# A nanobody against a MaoC-like dehydratase

The starting design was a 117-residue nanobody modelled against a largely helical face of its target, a MaoC-like dehydratase from Sphingomonadaceae. All structures and binding effects here were predicted by computation, not measured in a laboratory.

Target sequence: MTSSAANSATVGFRLPERRYLVSQQLIRRYAEVSGDHNPLHLDPEFAKTTKFGCIIAHGMMTLAFVSQVMRDWAGPAWEDLGELAVTFVAPVYAEDEVVVRAEVKECAPGMRLCKVECWVGDRLTLTGEAGIRGEIAHG

Starting nanobody: QVQLQESGGGLVQAGGSLRLSCKASGISVDDIAVTWYRQAPGKERELVALIIIEPLAFTVDSVKGRFTISRDNVQNTVYLEMNNLKPEDTAVYYCNAEDLTTGEEYWGQGTQVTVSS

Predicted complex (target, then binder):
């Protein structure tokens, strides 16, 4: 991933899109280590009985993708000072490709903020804001 | 072209500590999910830890509180810090990387950890 440092400080700048494949294998590994074994994420026959109809990814996995985009933009300080305020508006299904989009809303000393969205094709799955407050060396 | 190299294994007494490294080349640790597995003699390989992106770094219950997985983007390396080691932790430890854009997987060659009682 690359971006121009000068352009990335401008309000309205759109960060380079990041794309993430949510493989069934990644979902299974996440379930095993997190302890979230809800059959909605793991059992196709159970998922058929739900309003979703198919296996869906854990919501925290989608948050991880947003977090990576923000770390790329805001630098290592994101890990200590990052904040997310988002809404999950639609499910991400197993084997979906999630596109993370972010637009700079504020970029000043002590405050950097993006509007963030996740999309699968034409379907919005997550929307909100992500940012950091506090003194940072690089933005 | 993508390669993972584990290191840091060895012989240690029970209660001791080791830090395993999984150094990636040909791909950034920011673009992969990394999983540590271990395989003891005569047993099936088992998942131990996963890092996707911090803070999504997790260990399985059997090692919770003793093992920590982390990522160093400068060294392009994922670490498994293992504390309070027990004889049952004896195994060959492998790192696995899944490319988060393609789903392609890569494996290291493994590093031996031996914990004596």
């Amino acid at each position: 991933m690359t971006s121009s440092a000068a352009n990335s400080a401008t309000v309205g700048f759109r960060l380079p899109e990041r794309r993430y494949l949510v493989s069934q294998q990644l979902i299974r590994r996440y379930a095993e280590v997190s302890g979230d074994h809800n059959p909605l994420h793991l059992d196709p026959e159970f998922a058929k009985t739900t309003k979703f109809g198919c296996i869906i990814a854990h919501g925290m996995m989608t948050l991880a993708f947003v977090s990576q985009v923000m770390r790329d933009w805001a630098g290592p300080a994101w890990e200590d000072l990052g904040e997310l305020a988002v809404t999950f508006v639609a499910p991400v299904y197993a084997e979906d490709e999630v596109v993370v989009r972010a637009e700079v809303k504020e970029c000043a000393p002590g405050m950097r903020l993006c509007k963030v969205e996740c999309w699968v094709g034409d379907r919005l799955t997550l929307t909100g804001e992500a940012g950091i407050r506090g003194e940072i060396a690089h933005g | 072209q993508v390669q993972l190299q584990e290191s840091g294994g060895g012989l240690v007494q029970a209660g001791g500590s080791l830090r395993l490294s999984c150094k990636a080349s040909g791909i950034s640790v920011d673009d992969i999910a990394v999983t540590w597995y271990r395989q003891a003699p005569g047993k099936e390989r088992e998942l131990v830890a996963l890092i996707i992106i911090e803070p999504l770094a997790f260990t399985v219950d059997s090692v919770k509180g003793r093992f920590t997985i982390s990522r160093d983007n400068v060294q392009n390396t994922v670490y498994l810090e293992m504390n309070n080691l027990k004889p049952e932790d004896t195994a060959v430890y492998y790192c696995n990387a899944e490319d988060l854009t393609t789903g392609e997987e890569y494996w290291g060659q493994g590093t031996q950890v031996t914990v004596s009682s």

Numbering runs sequentially along each chain rather than by an antibody scheme, and residues belong to the nanobody unless marked as the target's. CDR2 lay across target L26, Y30, V33 and A64, with framework L47 and V60 also touching target V33. Y37, N96, E98 and E105 made polar contacts with target R29, while D31 in CDR1 and L100 in CDR3 reached a target strand.

## Trial 1: T102->N

T102->N replaced a CDR3 threonine that only grazed target L21. Following the mutation, the target was predicted to be bound about as well as by the starting design, which remained the working design. Asparagine made the same marginal contact, so there was probably little to gain or lose.

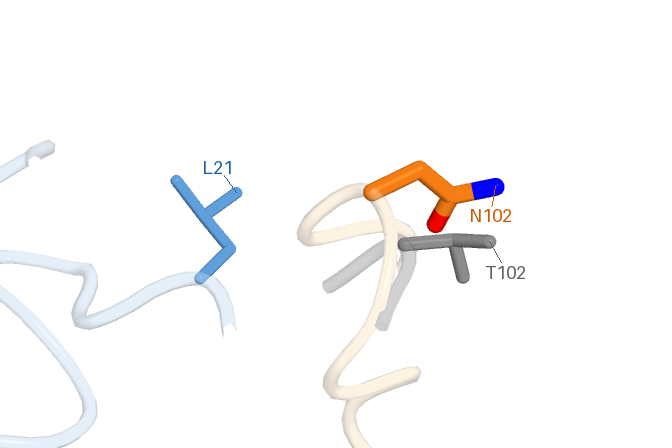
T102->N beside target L21, with the old side chain in gray, the new one in orange and the target in blue. Here and below, any dashes link polar atoms that lie close in one sampled model; the discussion ignores those that don't recur across predictions.

## Trial 2: F58->W + T101->E

F58 in CDR2 rested on target Y30, V33 and S34, while T101 brushed target R19 and L21. With F58->W + T101->E, predicted engagement persisted essentially unchanged, and the pair was not kept. W58 retained target Y30 and V33 but lost S34, and E101 sat near the like-charged target E97. I52 and L56 also lost some packing, suggesting that the larger ring was accommodated without improving the fit.

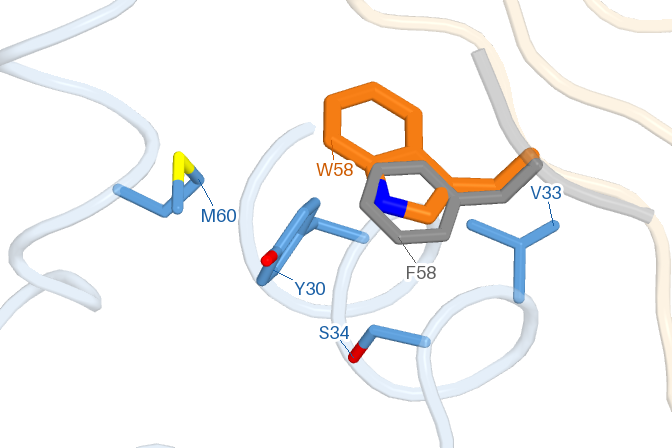
F58->W with target Y30, V33, S34 and M60.

## Trial 3: L56->I + E105->G

L56->I + E105->G altered a CDR2 leucine lying against target Y30, M60 and A64, and a glutamate salt-bridged to target R29. Versus the working design, the variant was predicted to be a comparable binder and was set aside. I56 kept the same partners, whereas G105 had no stable contact. The lost bridge appeared dispensable, perhaps because E98 still paired with that arginine.

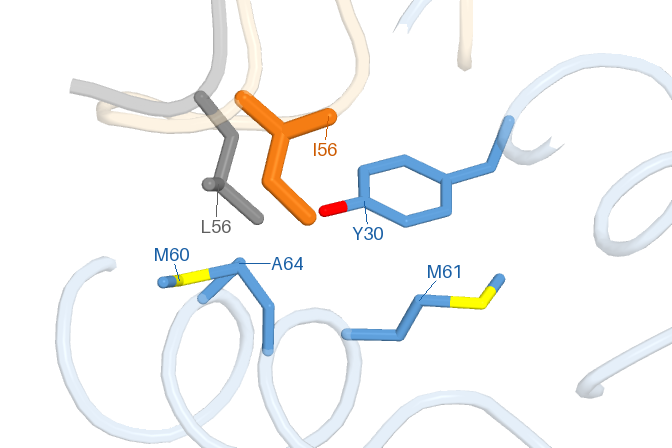
L56->I among target Y30, M60, M61 and A64.

## Trial 4: D31->R + L50->F

D31 formed a salt bridge with target R18, and L50 in CDR2 sat against target R29, Y30 and V33. Following D31->R + L50->F, the target was expected to be bound about as well as before, so neither mutation was retained. R31 merely skimmed target R18. F50 kept the leucine's partners and, along with L100, reached target L26. Extra packing may have offset the lost bridge, or both changes may have mattered little.

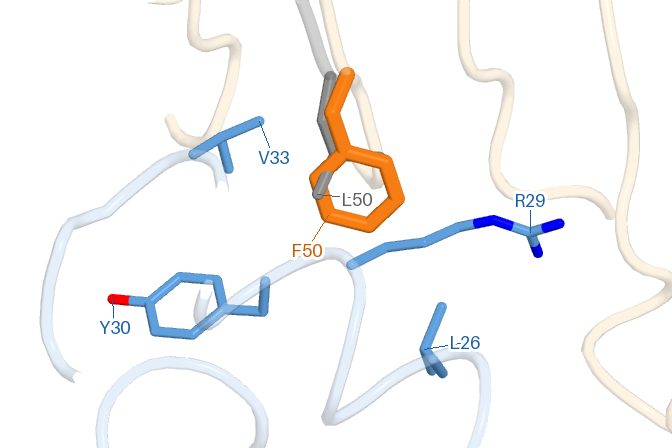
L50->F with target L26, R29, Y30 and V33.

## Trial 5: L50->D + E54->K

L50->D + E54->K put an acid where leucine had covered target R29, Y30 and V33, and reversed a CDR2 charge near target E79. Modelled engagement waned sharply, and the variant was dropped. K54 formed a salt bridge with target E79 but approached the positive target R71. D50 held only target V33, while Y37 and L47 lost their contacts with target R29. The cost of burying a carboxylate on a hydrophobic patch was a likely cause, although this trial alone could not separate the mutations.

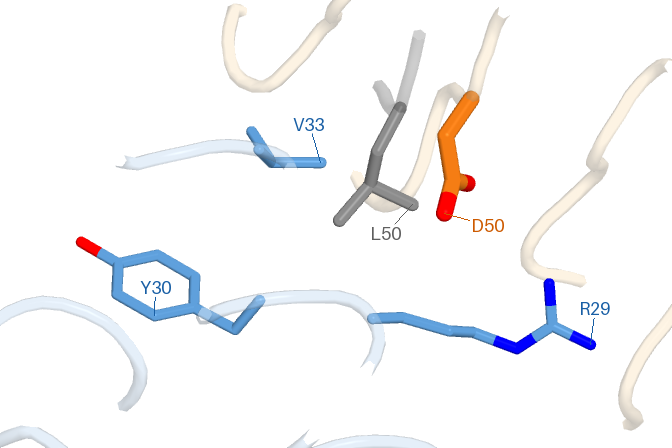
L50->D with target R29, Y30 and V33.

## Trial 6: L56->R + L100->G

L56 touched target Y30, M60 and A64, while L100 leaned on target Y20 and shared a backbone hydrogen bond with target L21. Versus the working design, L56->R + L100->G was predicted to be much the weaker binder and was discarded. It could not be placed reliably on the target. A long charged side chain on a nonpolar surface, or a flexible glycine at the strand contact, could each have been responsible.

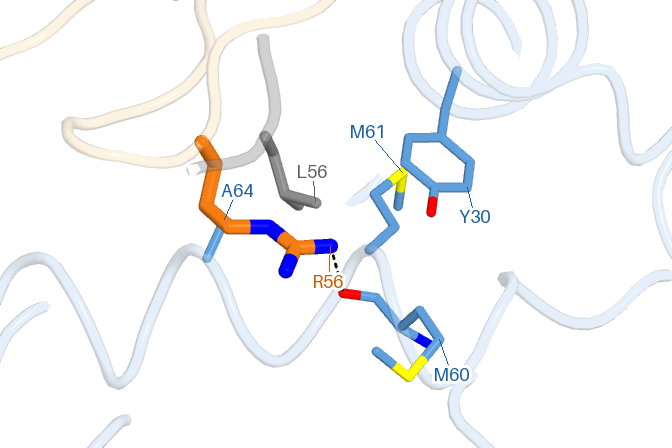
L56->R with target Y30, M60, M61 and A64.

## Trial 7: E98->P + G103->L

In CDR3, E98 hydrogen-bonded to target S23 and salt-bridged to target R29, while G103 scarcely met target L21. Following E98->P + G103->L, the target was predicted to be bound far worse, and the working design stood. No dependable binding geometry emerged. Proline removed the carboxylate, and either mutation might have distorted the loop by restricting its backbone.

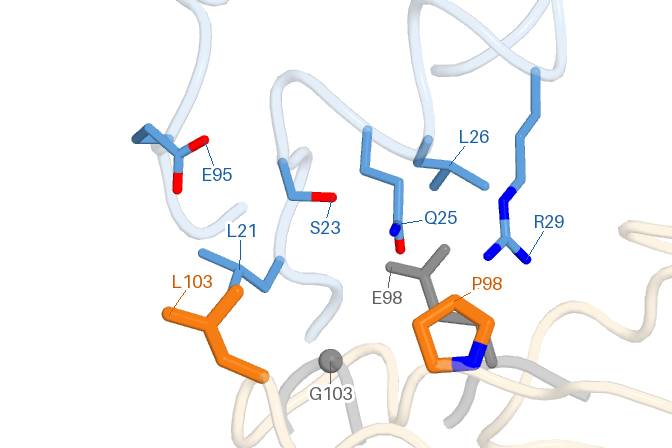
E98->P + G103->L near target L21, S23, Q25 and R29.

## Trial 8: L50->D + L100->I

L50->D + L100->I changed the leucine on target R29, Y30 and V33 and the leucine on target Y20. Computed engagement fell steeply, and the pair was rejected. I100 preserved both the packing and the backbone bond to target L21. D50 salt-bridged to target R29, but the nanobody shifted, and Y37 and L47 again let go of that arginine. The new ion pair apparently could not replace hydrophobic cover of target Y30 and V33.

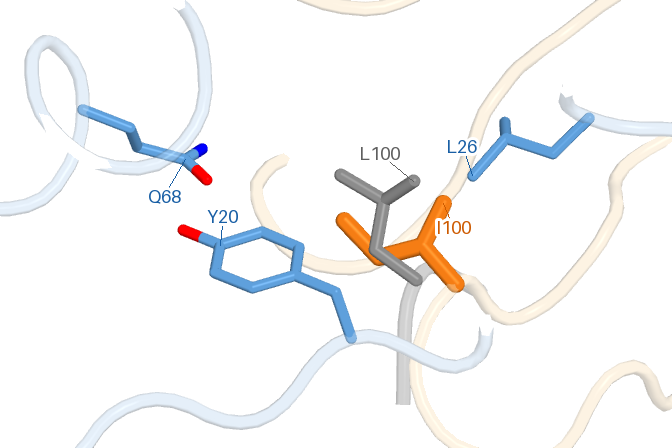
L100->I with target Y20, L26 and Q68.

## Trial 9: E98->N

E98->N shortened and neutralized the side chain linking target S23 and R29. Versus the working design, this variant was the weaker binder in the prediction and was not kept. N98 hydrogen-bonded to target Q25 and R29, and T35, Y37 and I52 gained contacts. These seemingly did not make up for the lost salt bridge and the bond to target S23.

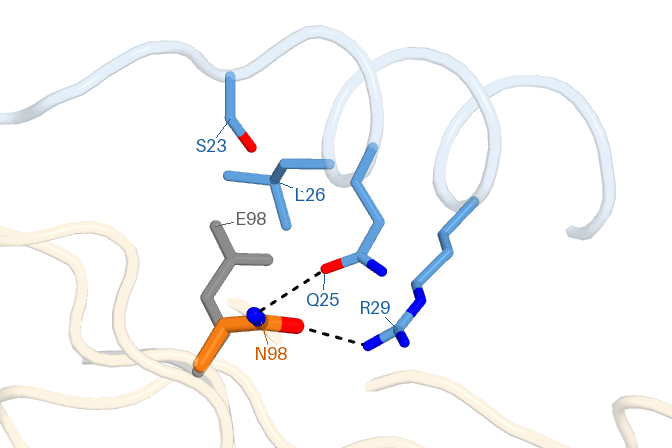
E98->N with target S23, Q25, L26 and R29.

## Trial 10: E54->K

E54->K alone replaced the glutamate near the like-charged target E79. Following the mutation, the target was predicted to be bound about equally well, leaving the working design unchanged. K54 bridged to target E79, a benefit possibly cancelled by nearby target R71. This result pointed to L50->D as the main liability in trial 5.

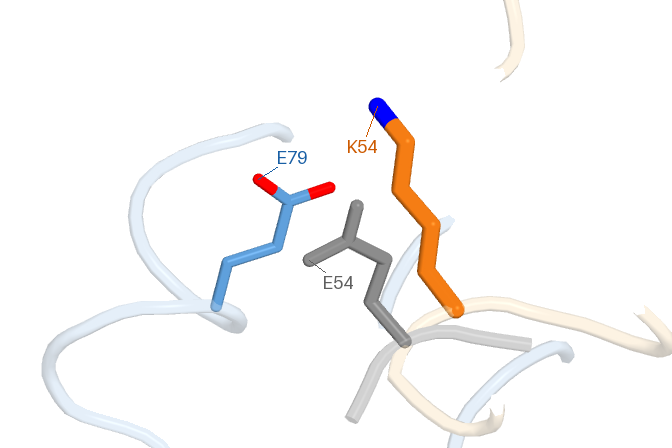
E54->K beside target E79.

## Trial 11: E54->Q + F58->L

E54->Q + F58->L neutralized the acid near target E79 and removed the ring lying on target Y30, V33 and S34. Predicted engagement intensified, and the variant became the working design. Q54 settled against target E79, and L58 kept the ring's partners. Relief of repulsion without a new positive charge may have helped, as may a better fit of leucine, but neither mutation was tested alone.

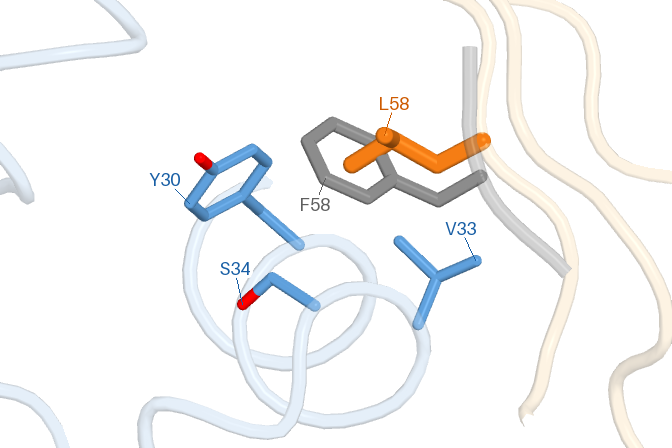
F58->L with target Y30, V33 and S34.

## Trial 12: E98->K + G103->A

E98 now contacted target Q25 as well as S23 and R29, and G103 lightly touched target L21 and Q25. Versus the working design, E98->K + G103->A was computed to be a far weaker binder and was dropped. K98 retained only target Q25, while A103 stayed peripheral. Placing a positive charge beside target R29 was the likelier cause, consistent with the other replacements of E98.

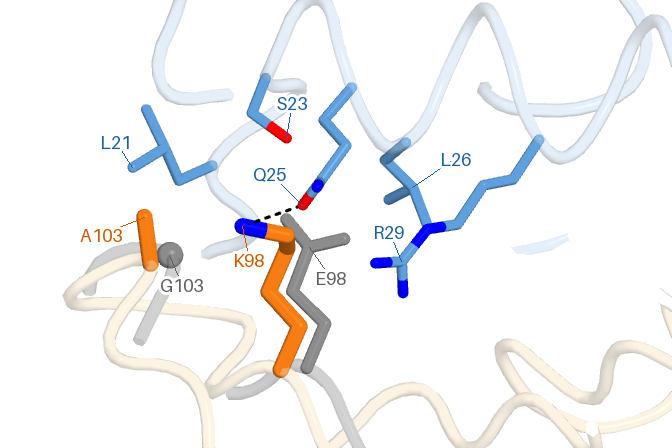
E98->K + G103->A near target L21, S23, Q25 and R29.

## Trial 13: Q54->L

Q54->L exchanged the amide resting on target E79 for a hydrocarbon. Following the mutation, the target was expected to be bound about as well, and Q54 stayed. Leucine leaned on the same residue, suggesting that this contact did not require a polar group.

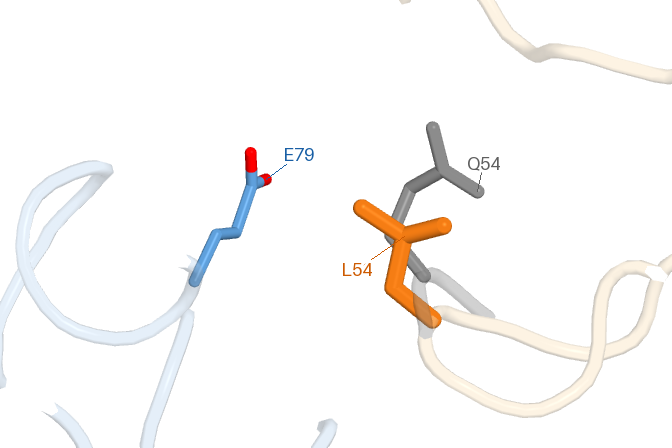
Q54->L beside target E79.

## Trial 14: I32->V

I32->V trimmed a CDR1 residue that had no lasting contact with the target. Modelled engagement held roughly steady, and the mutation was not adopted. V32 likewise stayed off the target. Nearby D30 lost both a backbone hydrogen bond to target R18 and an unfavorable approach to target D72, changes that may have balanced.

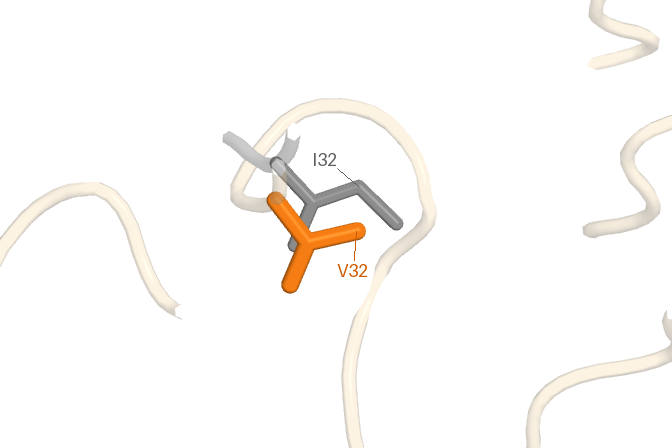
I32->V, with no target residue close enough to be drawn.

## Trial 15: D31->E + T102->I

D31->E + T102->I lengthened the acid paired with target R18 and replaced the threonine grazing target L21. Versus the working design, the variant was predicted to be about as good a binder and was not retained. E31 lost the salt bridge, D30 lost its backbone bond to target R18, and I102 remained marginal. As in trial 4, that bridge seemed to contribute little.

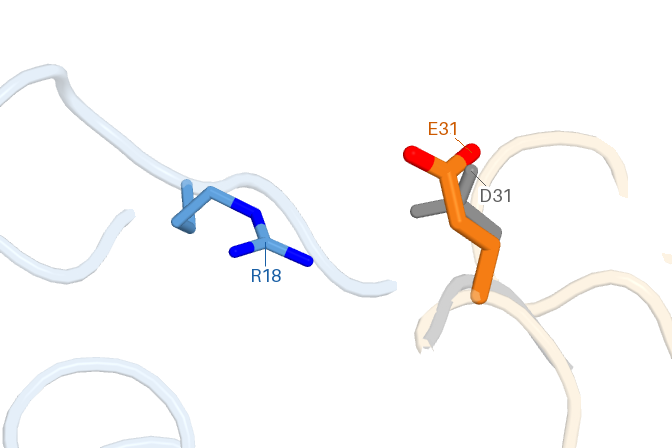
D31->E beside target R18.

## Trial 16: I53->T

I53 in CDR2 lay against target A64, S67 and Q68. Following I53->T, the target was predicted to be bound better, and the mutation entered the working design. T53 still touched target A64 and Q68 and added a hydrogen bond to the backbone of target A64, while Q54 reached target R71. Threonine probably helped by supplying a hydroxyl while keeping a branched shape.

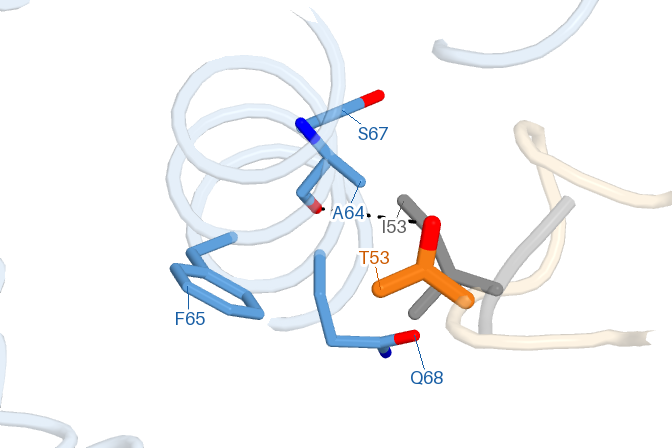
I53->T with target A64, F65, S67 and Q68.

## Trial 17: P55->R + E105->L

P55 in CDR2 rested on target S67, and E105 paired with target R29. With P55->R + E105->L, computed engagement persisted at about the same level, so the pair was left out. R55 hydrogen-bonded to the backbone of target W78 and E79, and L105, E98 and G103 gained contacts with target Q25. These gains may have been offset as positions 96 and 105 released target R29 and Q54 left target R71.

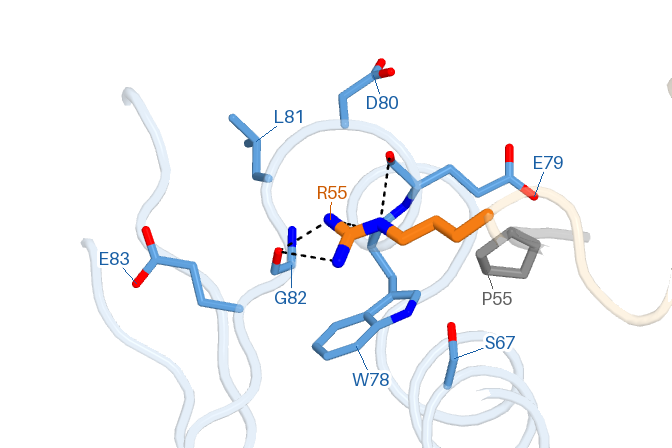
P55->R near target S67, W78 and E79.

## Trial 18: T53->I + L56->T

T53->I + L56->T reverted the threonine bonded to target A64 and shrank the leucine on target Y30, M60 and A64. Versus the working design, the variant was predicted to be the stronger binder and replaced it. I53 now spanned target A64, S67, Q68, R71 and E79, while T56 touched only target Y30. I52 traded target L26 for A64, and D30 gained target Q68.

This design differed from the trial 11 design only by L56->T, which therefore accounted for the advance over that version. The smaller residue may have let CDR2 settle closer to the helix carrying target A64 and Q68.

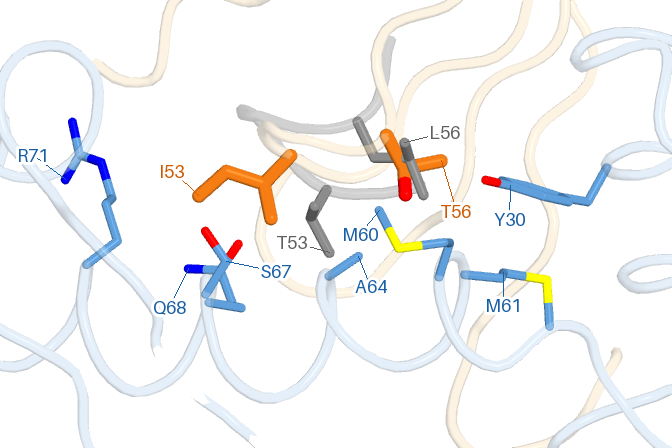
T53->I + L56->T with target Y30, M60, A64, S67, Q68 and R71.

## E54->Q + L56->T + F58->L

The best design overall carried these three CDR2 mutations and was predicted to bind far better than the start.

Final nanobody: QVQLQESGGGLVQAGGSLRLSCKASGISVDDIAVTWYRQAPGKERELVALIIIQPTALTVDSVKGRFTISRDNVQNTVYLEMNNLKPEDTAVYYCNAEDLTTGEEYWGQGTQVTVSS

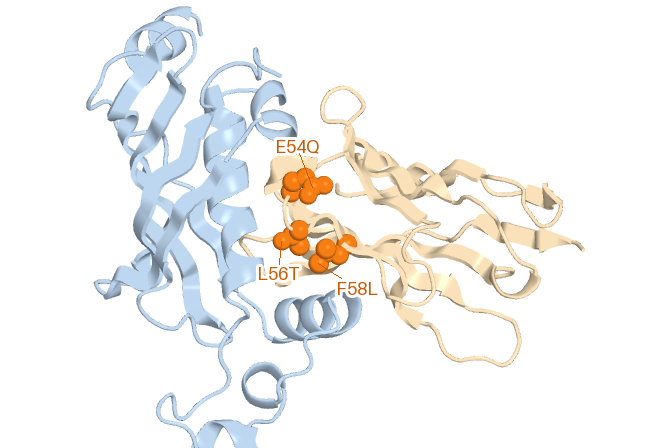
The whole final complex, with the target in pale blue, the nanobody in pale orange and the side chains changed by E54->Q + L56->T + F58->L as orange spheres.

The predictions favored two main anchors: glutamate at 98, facing target S23 and R29, and a hydrophobic residue at 50, leucine or phenylalanine, covering target Y30 and V33. Y37, L47, L58 and V60 supported this patch, and L100 tied CDR3 to the target strand, although its contribution was never isolated. Toward target A64 and Q68, the favored combination was isoleucine at 53, an uncharged residue at 54 and the small threonine at 56. Positions 31, 32, 101, 102 and 105 tolerated the changes tried.

The predictions argued against aspartate at 50, removing or reversing the charge at 98, and combining arginine at 56 with glycine at 100. They favored keeping the anchors and refining the fit of CDR2 over adding salt bridges.